# Editing a minibinder against a Salinisphaera phosphatase

The target was a low molecular weight protein-tyrosine-phosphatase from an unclassified Salinisphaera.

Target sequence: MRLILIKRVSTVCTGNICRSPLAEAILRKALPECEVTSAGVGALVGYPAEDHAQAIASENGLDIMTHRARQVTAAWAAEQDLILTMDAGHNEWFFRHAPQIRGRIFLLGHWQNTTEVPDPYGHDRAAFEKAFAQISAFSADWISRIRVMNG

Starting binder: QSKKEKIKKLFKKAIKLLRKLEKNPNPEKLKELKEAVEELIKLKKDDDDDDDDDVRFYFIIIVYKYEQLNKR

Folding the sequences together gives this model.
């Protein structure tokens, strides 16, 4: 029986329709033993992923069509072993609303000089492609480290 | 042996103990884990300027998981 030290991994952005659903899909595909979810600090609750995000995901073998945005709560956050955020504003939400889990919050771009993933919402497809490329590269760093922890 | 090598060895030991303890609670292995975590804390204190992000990540997760087990 395999024991999973990092079981619940979550990605967080603002609306939970552009950035965190893409990161969720990438991590879920690479880490089938983990329980991967996503949420937003100011979520468009119940909305599907943004059209550009859905198109880019599909073109890259990822399916986020069933994704529906959900709101971060302190109770949900406390259940996560690791939370991966897109920018400092998301981290500030946790520092203010759930400071006890601060140690489990990291930027997705942590391993790449703590680089943020800018919000592509309201911009063209090229902005979403750039965000996807960043999310993919940053997620690969996390996948490697989570696998080390989980053996 | 460098301090980073010692820290890496302690990480591997702590991870192995954590996996065993999640499966089968054992006071003796919990004591071994406590000693490993205390040594990691000591080594981190002595090297405050070390910005090795891998070390910081593994350290935080190991301490978190140890604290969850210790509450039981």
């Amino acid at each position: 029986m395999r024991l999973i030290l990092i079981k619940r991994v979550s990605t967080v952005c603002t609306g939970n329709i552009c950035r965190s659903p893409l990161a969720e899909a990438i991590l879920r595909k690479a880490l089938p033993e983990c329980e991967v979810t996503s949420a937003g600090v100011g979520a468009l609750v119940g909305y599907p992923a943004e059209d550009h995000a859905q198109a880019i995901a599909s073109e890259n073998g990822l399916d986020i069509m069933t994704h529906r945005a959900r709101q971060v709560t302190a109770a949900w956050a406390a259940e996560q072993d690791l939370i991966l955020t897109m920018d400092a504003g998301h981290n500030e939400w946790f520092f203010r609303h759930a400071p006890q889990i601060r140690g489990r919050i990291f930027l997705l771009g942590h391993w790449q000089n703590t680089t943020e993933v800018p919000d592509p919402y309201g911009h063209d497809r090229a902005a979403f492609e750039k965000a996807f490329a960043q999310i993919s590269a940053f997620s690969a760093d996390w996948i490697s480290r989570i696998r080390v922890m989980n053996g | 042996q460098s301090k980073k090598e010692k820290i890496k060895k302690l990480f591997k030991k702590a991870i192995k103990l954590l996996r065993k303890l999640e499966k089968n609670p054992n006071p003796e292995k919990l004591k071994e884990l406590k000693e490993a975590v205390e040594e990691l804390i000591k080594l981190k204190k002595d090297d405050d300027d070390d910005d090795d992000d891998d070390v910081r990540f593994y350290f935080i997760i190991i301490v978190y998981k140890y604290e969850q087990l210790n509450k039981r």

All structures and effects on binding are estimates from a computer model, not measurements.

## 1. E22M+R56W+Y64M

E22M+R56W+Y64M is worth a look, because it left predicted binding about the same. In the binder's third helix, Met64 still lay against target Asp81 and Arg104, but lacked the tyrosine's hydrogen bond to Asp81. Trp56 found no lasting partner where arginine had grazed target His110. In the first helix, Met22 made firmer contact with target Leu3 than glutamate had, while binder Arg19 and Lys23 lost contacts. Gains and losses may have cancelled, and the starting binder remained the parent sequence.

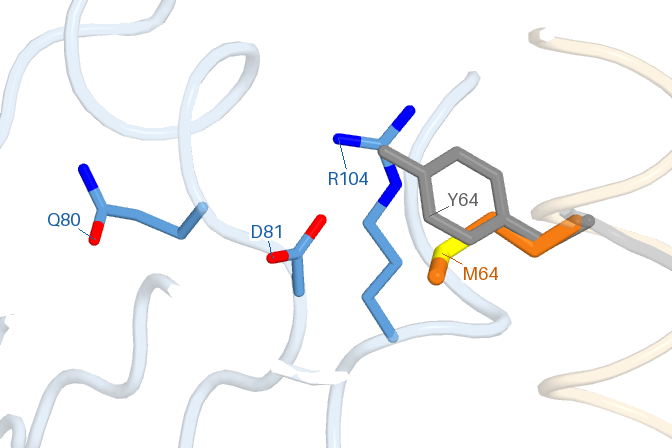
Y64M is shown with the old side chain in gray, the new one in orange, and target Gln80, Asp81 and Arg104 in blue. Each close-up shows one of several predicted models, with close polar atoms joined by dashes; the text follows the consensus of the predictions, so the two can differ.

## 2. L18E+D54K+F57L

With L18E+D54K+F57L, predicted binding suffered badly, and no reliable complex emerged. Binder Leu18 had touched target Leu5, Asp54 had formed a salt bridge with target Arg145, and Phe57 had nestled among target Phe106, Trp111, Trp142 and Arg145. Charging a nonpolar contact, reversing a paired charge and removing a ring were all plausible causes. The edits were dropped.

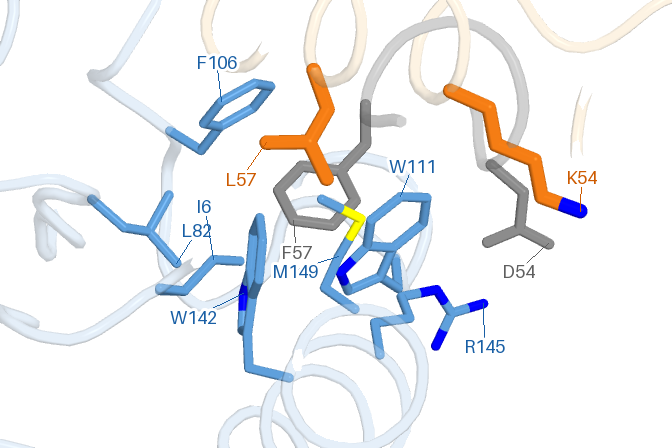
F57L and D54K are laid onto the earlier design's pose, near target Phe106, Trp111, Trp142 and Arg145.

## 3. F57W

Predicted affinity after F57W stood far below that of the parent sequence, which was kept. The model could no longer place the binder with confidence. Tryptophan is aromatic like phenylalanine, but its larger double ring probably did not fit the space bounded by target Phe106, Trp111 and Trp142.

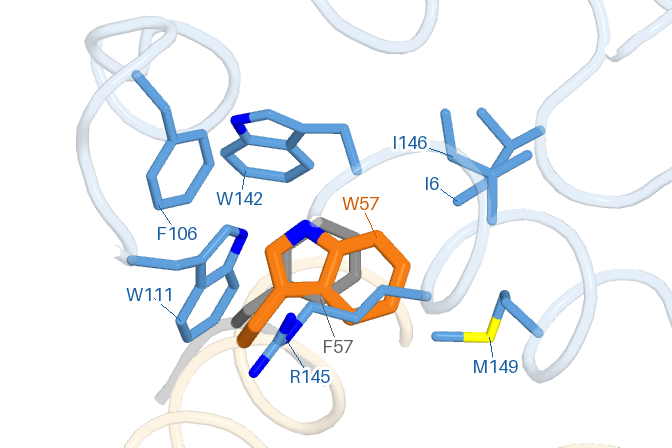
F57W is shown among target Phe106, Trp111, Trp142 and Arg145.

## 4. R19V

R19V was expected to leave binding essentially as it was, and was not adopted. Binder Arg19 had rested on target Leu5 and donated hydrogen bonds to the backbone of target Val148 and Met149. Valine kept only the Leu5 contact, but binder Ile15 now reached that leucine too. The added nonpolar contact may have offset the lost bonds.

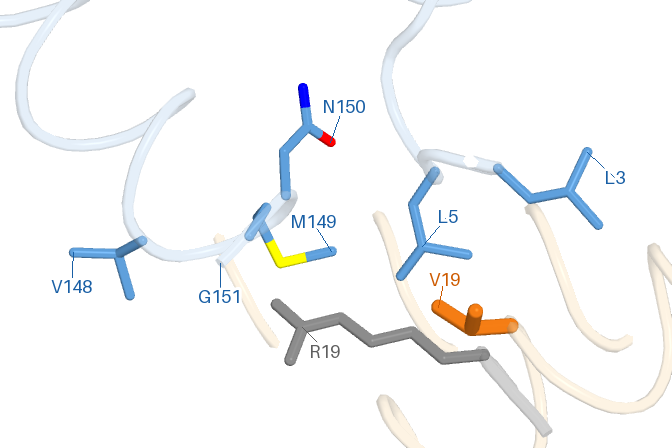
R19V is shown beside target Leu5, Val148 and Met149.

## 5. R19E+I60T+I61L

R19E+I60T+I61L is worth examining, because it sharply impaired predicted binding. No trustworthy pose remained, and the edits were discarded. Glutamate could not donate arginine's hydrogen bonds to the target backbone. Threonine shrank the side chain facing target Gly103, and leucine reshaped the one touching target Ile6 and Met149. Their separate effects could not be resolved.

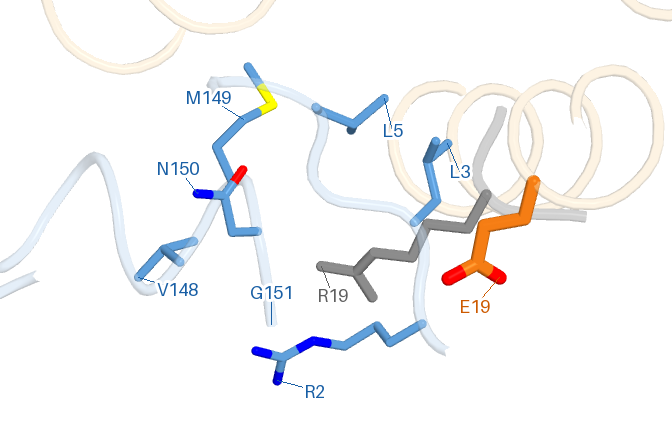
R19E is shown near target Leu5, Val148 and Met149.

## 6. I60Q

With I60Q, predicted binding improved. Binder Ile60 had touched only target Gly103, whereas the longer glutamine also reached Phe106. Nearby, binder Asp53 gained a backbone hydrogen bond with target His110, and Phe57 added target Met149 to its partners. Greater reach and less branching near the backbone may have let the third helix settle more closely. This design became the parent sequence.

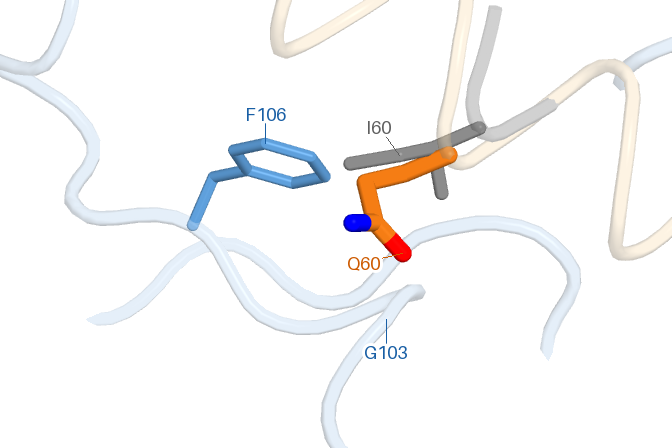
I60Q is shown against target Gly103 and Phe106.

## 7. L18M+R19Q+Y64I

Predicted affinity after L18M+R19Q+Y64I fell far below that of the parent sequence. With the binder's placement uncertain, only the old contacts offered clues. Binder Leu18 and Arg19 had both leaned on target Leu5, and Tyr64 had hydrogen-bonded to target Asp81 and Arg104, which an isoleucine side chain cannot do. Disturbing both helices together may have been too much. None of the edits was retained.

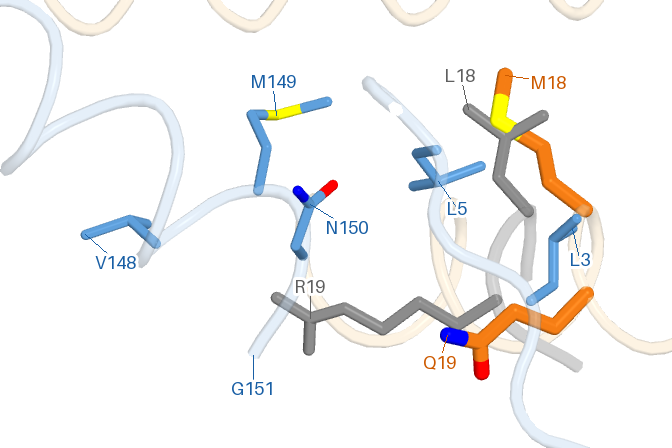
R19Q and L18M are shown near target Leu3, Leu5, Val148 and Met149.

## 8. R19L+D54F+Y64Q

R19L+D54F+Y64Q was expected to weaken binding greatly, and was set aside without a dependable pose. Leucine could not replace binder Arg19's hydrogen bonds, phenylalanine could not form Asp54's salt bridge with target Arg145, and glutamine lacked the broad ring that Tyr64 laid against target Asp81 and Arg104. Any of these losses could have contributed.

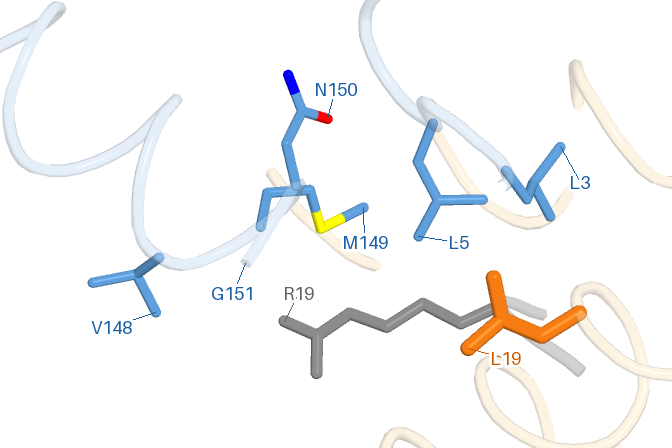
R19L is shown near target Leu5, Val148, Met149 and Asn150.

## 9. L18G+D54E+Y64F

L18G+D54E+Y64F is worth a look, because it severely impaired predicted binding although two edits were conservative. The modelled complex was unreliable. Glu54 kept the charge facing target Arg145 but lengthened the side chain, and Phe64 kept the ring but lost the hydrogen-bonding hydroxyl. Gly18 removed the side chain touching target Leu5 and may also have loosened the first helix. The parent sequence stayed.

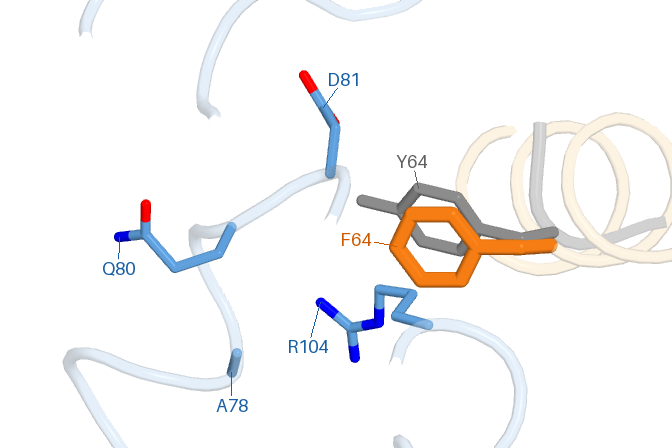
Y64F is shown beside target Asp81 and Arg104.

## 10. Y64I

With Y64I alone, predicted binding suffered, though less than in design 7. Isoleucine touched target Gly103 and Arg104 but lost Asp81 and both hydrogen bonds. The Asp53 bond to target His110 and the Gln60 contact with target Phe106 also disappeared. Since methionine had been tolerated here within design 1, reaching Asp81 may have mattered more than the hydroxyl itself. Tyrosine was kept.

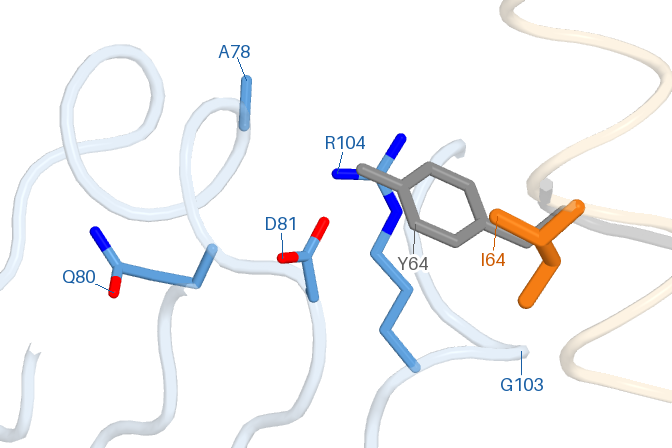
Y64I is shown with target Asp81, Gly103 and Arg104.

## 11. K23R

Predicted affinity after K23R stood roughly level with that of the parent sequence. Binder Lys23 had rested against target Leu3, which arginine only brushed. The edit preserved the positive charge, and this contact apparently contributed little. The parent sequence was unchanged.

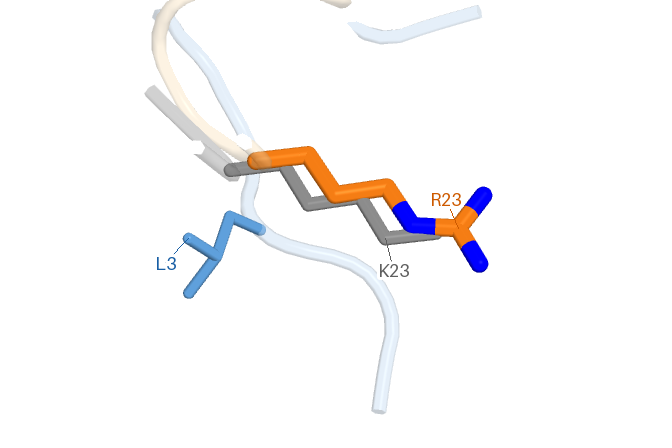
K23R is shown beside target Leu3.

## 12. F57L

F57L was expected to weaken binding drastically, and was rejected. No convincing pose survived the loss of the ring that had touched target Phe106, Trp111, Trp142, Arg145 and Met149. Leucine is hydrophobic too, but smaller and not flat. Together with F57W, this suggested a pocket closely matched to phenylalanine, and F57L alone could have accounted for the outcome of design 2.

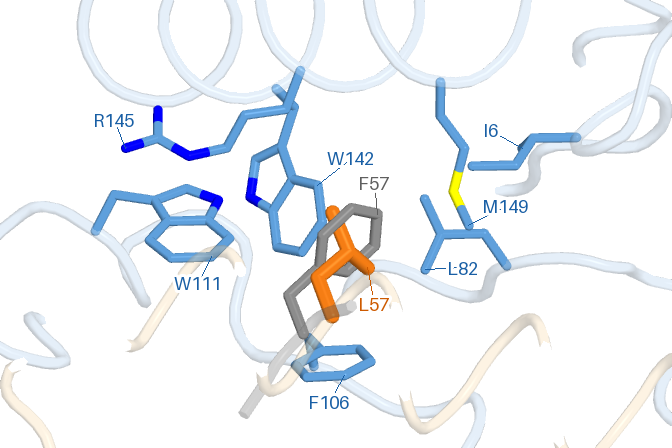
F57L is shown among target Phe106, Trp111, Trp142, Arg145 and Met149.

## 13. E22W+K23R+Q68E

E22W+K23R+Q68E is worth examining, because it improved predicted binding. Binder Glu22 had touched only target Leu3, whereas Trp22 covered Leu3 and Leu5 and hydrogen-bonded to the backbone of Ile4. Binder Arg19 also gained contacts with target Asn150 and Gly151. Arg23 merely grazed Leu3, and position 68 had no persistent partner before or after.

Tryptophan, which offers both a broad nonpolar face and a hydrogen-bond donor, was the likeliest contributor, but it was never tested alone. All three edits entered the parent sequence.

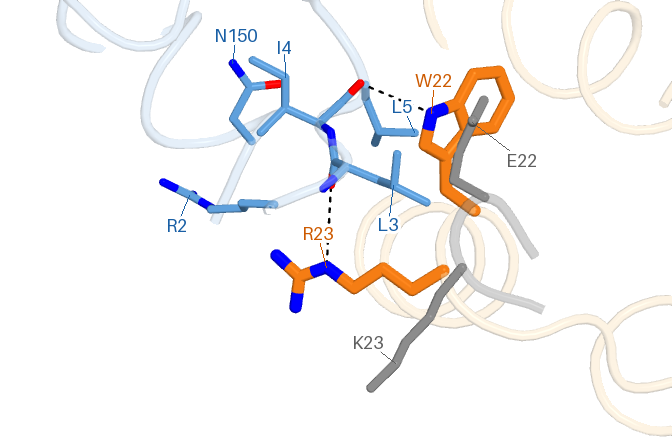
E22W and K23R are shown near target Leu3, Ile4 and Leu5.

## 14. I15K

With I15K, predicted binding suffered. Binder Ile15 had lain against target Met149. Lysine instead touched target Leu5 and hydrogen-bonded to the backbone of Val148 and Met149, apparently displacing binder Arg19. That arginine lost Leu5 and Val148, bonded to the backbone of target Asn150 and Gly151, and approached the positively charged target Arg2. Binder Leu18 also lost Leu5. The new bonds seemingly did not repay the disrupted packing, so isoleucine stayed.

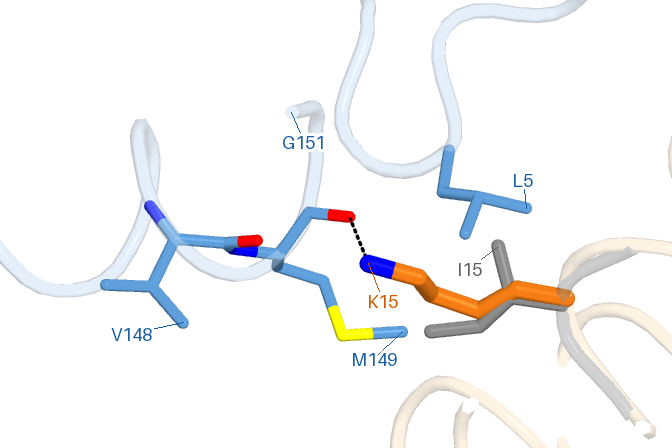
I15K is shown near target Leu5, Val148 and Met149, with the old binder laid onto the new pose.

## 15. L18A+F57W+I61L

Predicted affinity after L18A+F57W+I61L stood far below that of the parent sequence, and no credible complex was found. Alanine shortened the side chain meeting target Leu5, while leucine replaced an isoleucine that by now only skimmed target Ile6, Leu82 and their neighbours. F57W had been very damaging alone, so little could be inferred about the other edits. All were dropped.

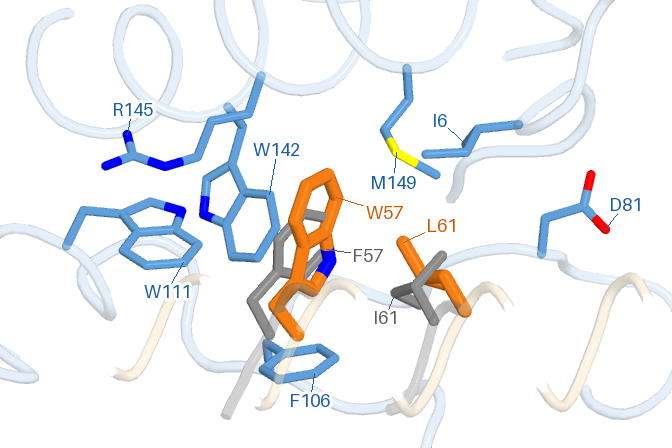
F57W and I61L are shown near target Ile6, Phe106, Trp111, Trp142 and Met149.

## 16. R19L

R19L was expected to weaken binding, and was not carried forward. Leucine kept target Leu5 and Asn150 but lost Gly151 and the hydrogen bond to the Val148 backbone. Although binder Ile61 gained target Ile6, Phe57 lost target Arg145, Gln60 lost target Phe106, and Glu68 neared the similarly charged target Asp81. Valine had been tolerated in an earlier parent, so the cost of losing arginine probably depended on its replacement and its neighbours.

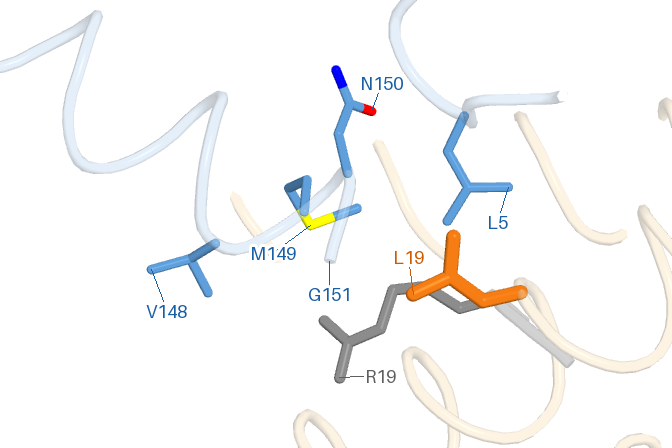
R19L is shown beside target Leu5, Val148, Asn150 and Gly151.

## 17. I61M

I61M is worth a look, because it improved predicted binding. Where binder Ile61 had made only glancing contacts, methionine settled against target Ile6, Leu82 and Met149. Binder Tyr58 also gained contact with target Arg145. The longer, flexible side chain probably filled a hydrophobic recess that branched isoleucine could not. The edit was kept.

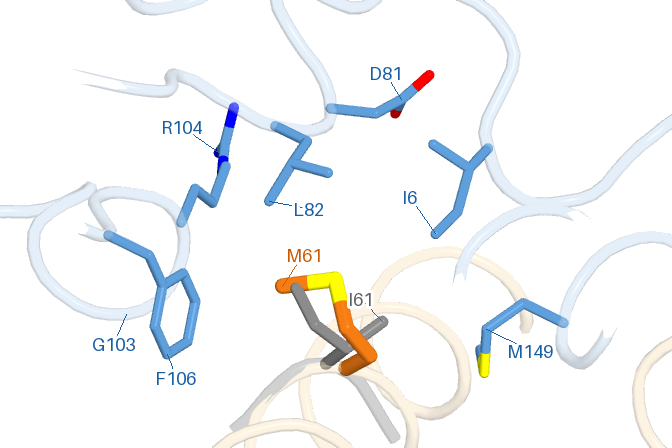
I61M is shown among target Ile6, Leu82 and Met149.

## What the predictions favored

Design 17 was the best overall, with a confidently modelled interface and predicted binding far better than at the start. It carried E22W+K23R+I60Q+I61M+Q68E.

Final binder: QSKKEKIKKLFKKAIKLLRKLWRNPNPEKLKELKEAVEELIKLKKDDDDDDDDDVRFYFQMIVYKYEELNKR

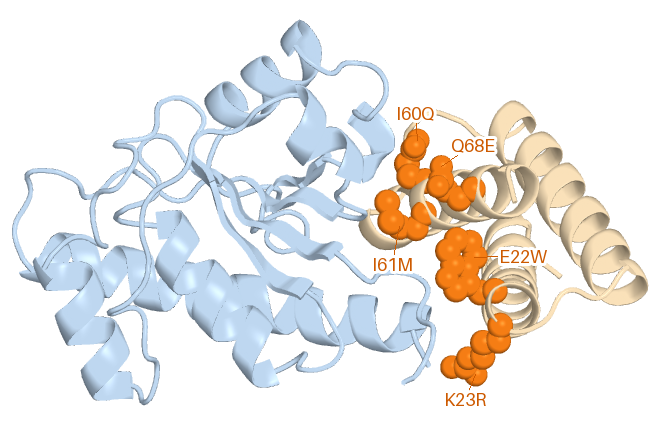
The final complex is shown with the target in pale blue, the binder in pale orange, and side chains that differ from the start as orange spheres.

In the binder's third helix, the predictions favored phenylalanine at 57 in the target's aromatic pocket, flanked by side chains with reach: glutamine at 60 toward target Phe106, and methionine at 61 toward target Ile6 and Leu82. Tyrosine at 64 suited target Asp81 and Arg104. The salt bridges from binder Asp54 to target Arg145 and from binder Lys65 to target Asp81 persisted, though neither was tested alone.

In the first helix, the predictions favored nonpolar Ile15 and Leu18 against target Met149 and Leu5, arginine at 19 to bond with the backbone near the target's C-terminus, and probably tryptophan at 22 across target Leu3 to Leu5. Position 23 accepted lysine or arginine.

The clearest edits to avoid were leucine or tryptophan at 57, followed by lysine at 15, leucine at 19 and isoleucine at 64. Overall, the predictions favored filling loosely occupied space around Phe57 while preserving its fit and the surrounding polar contacts.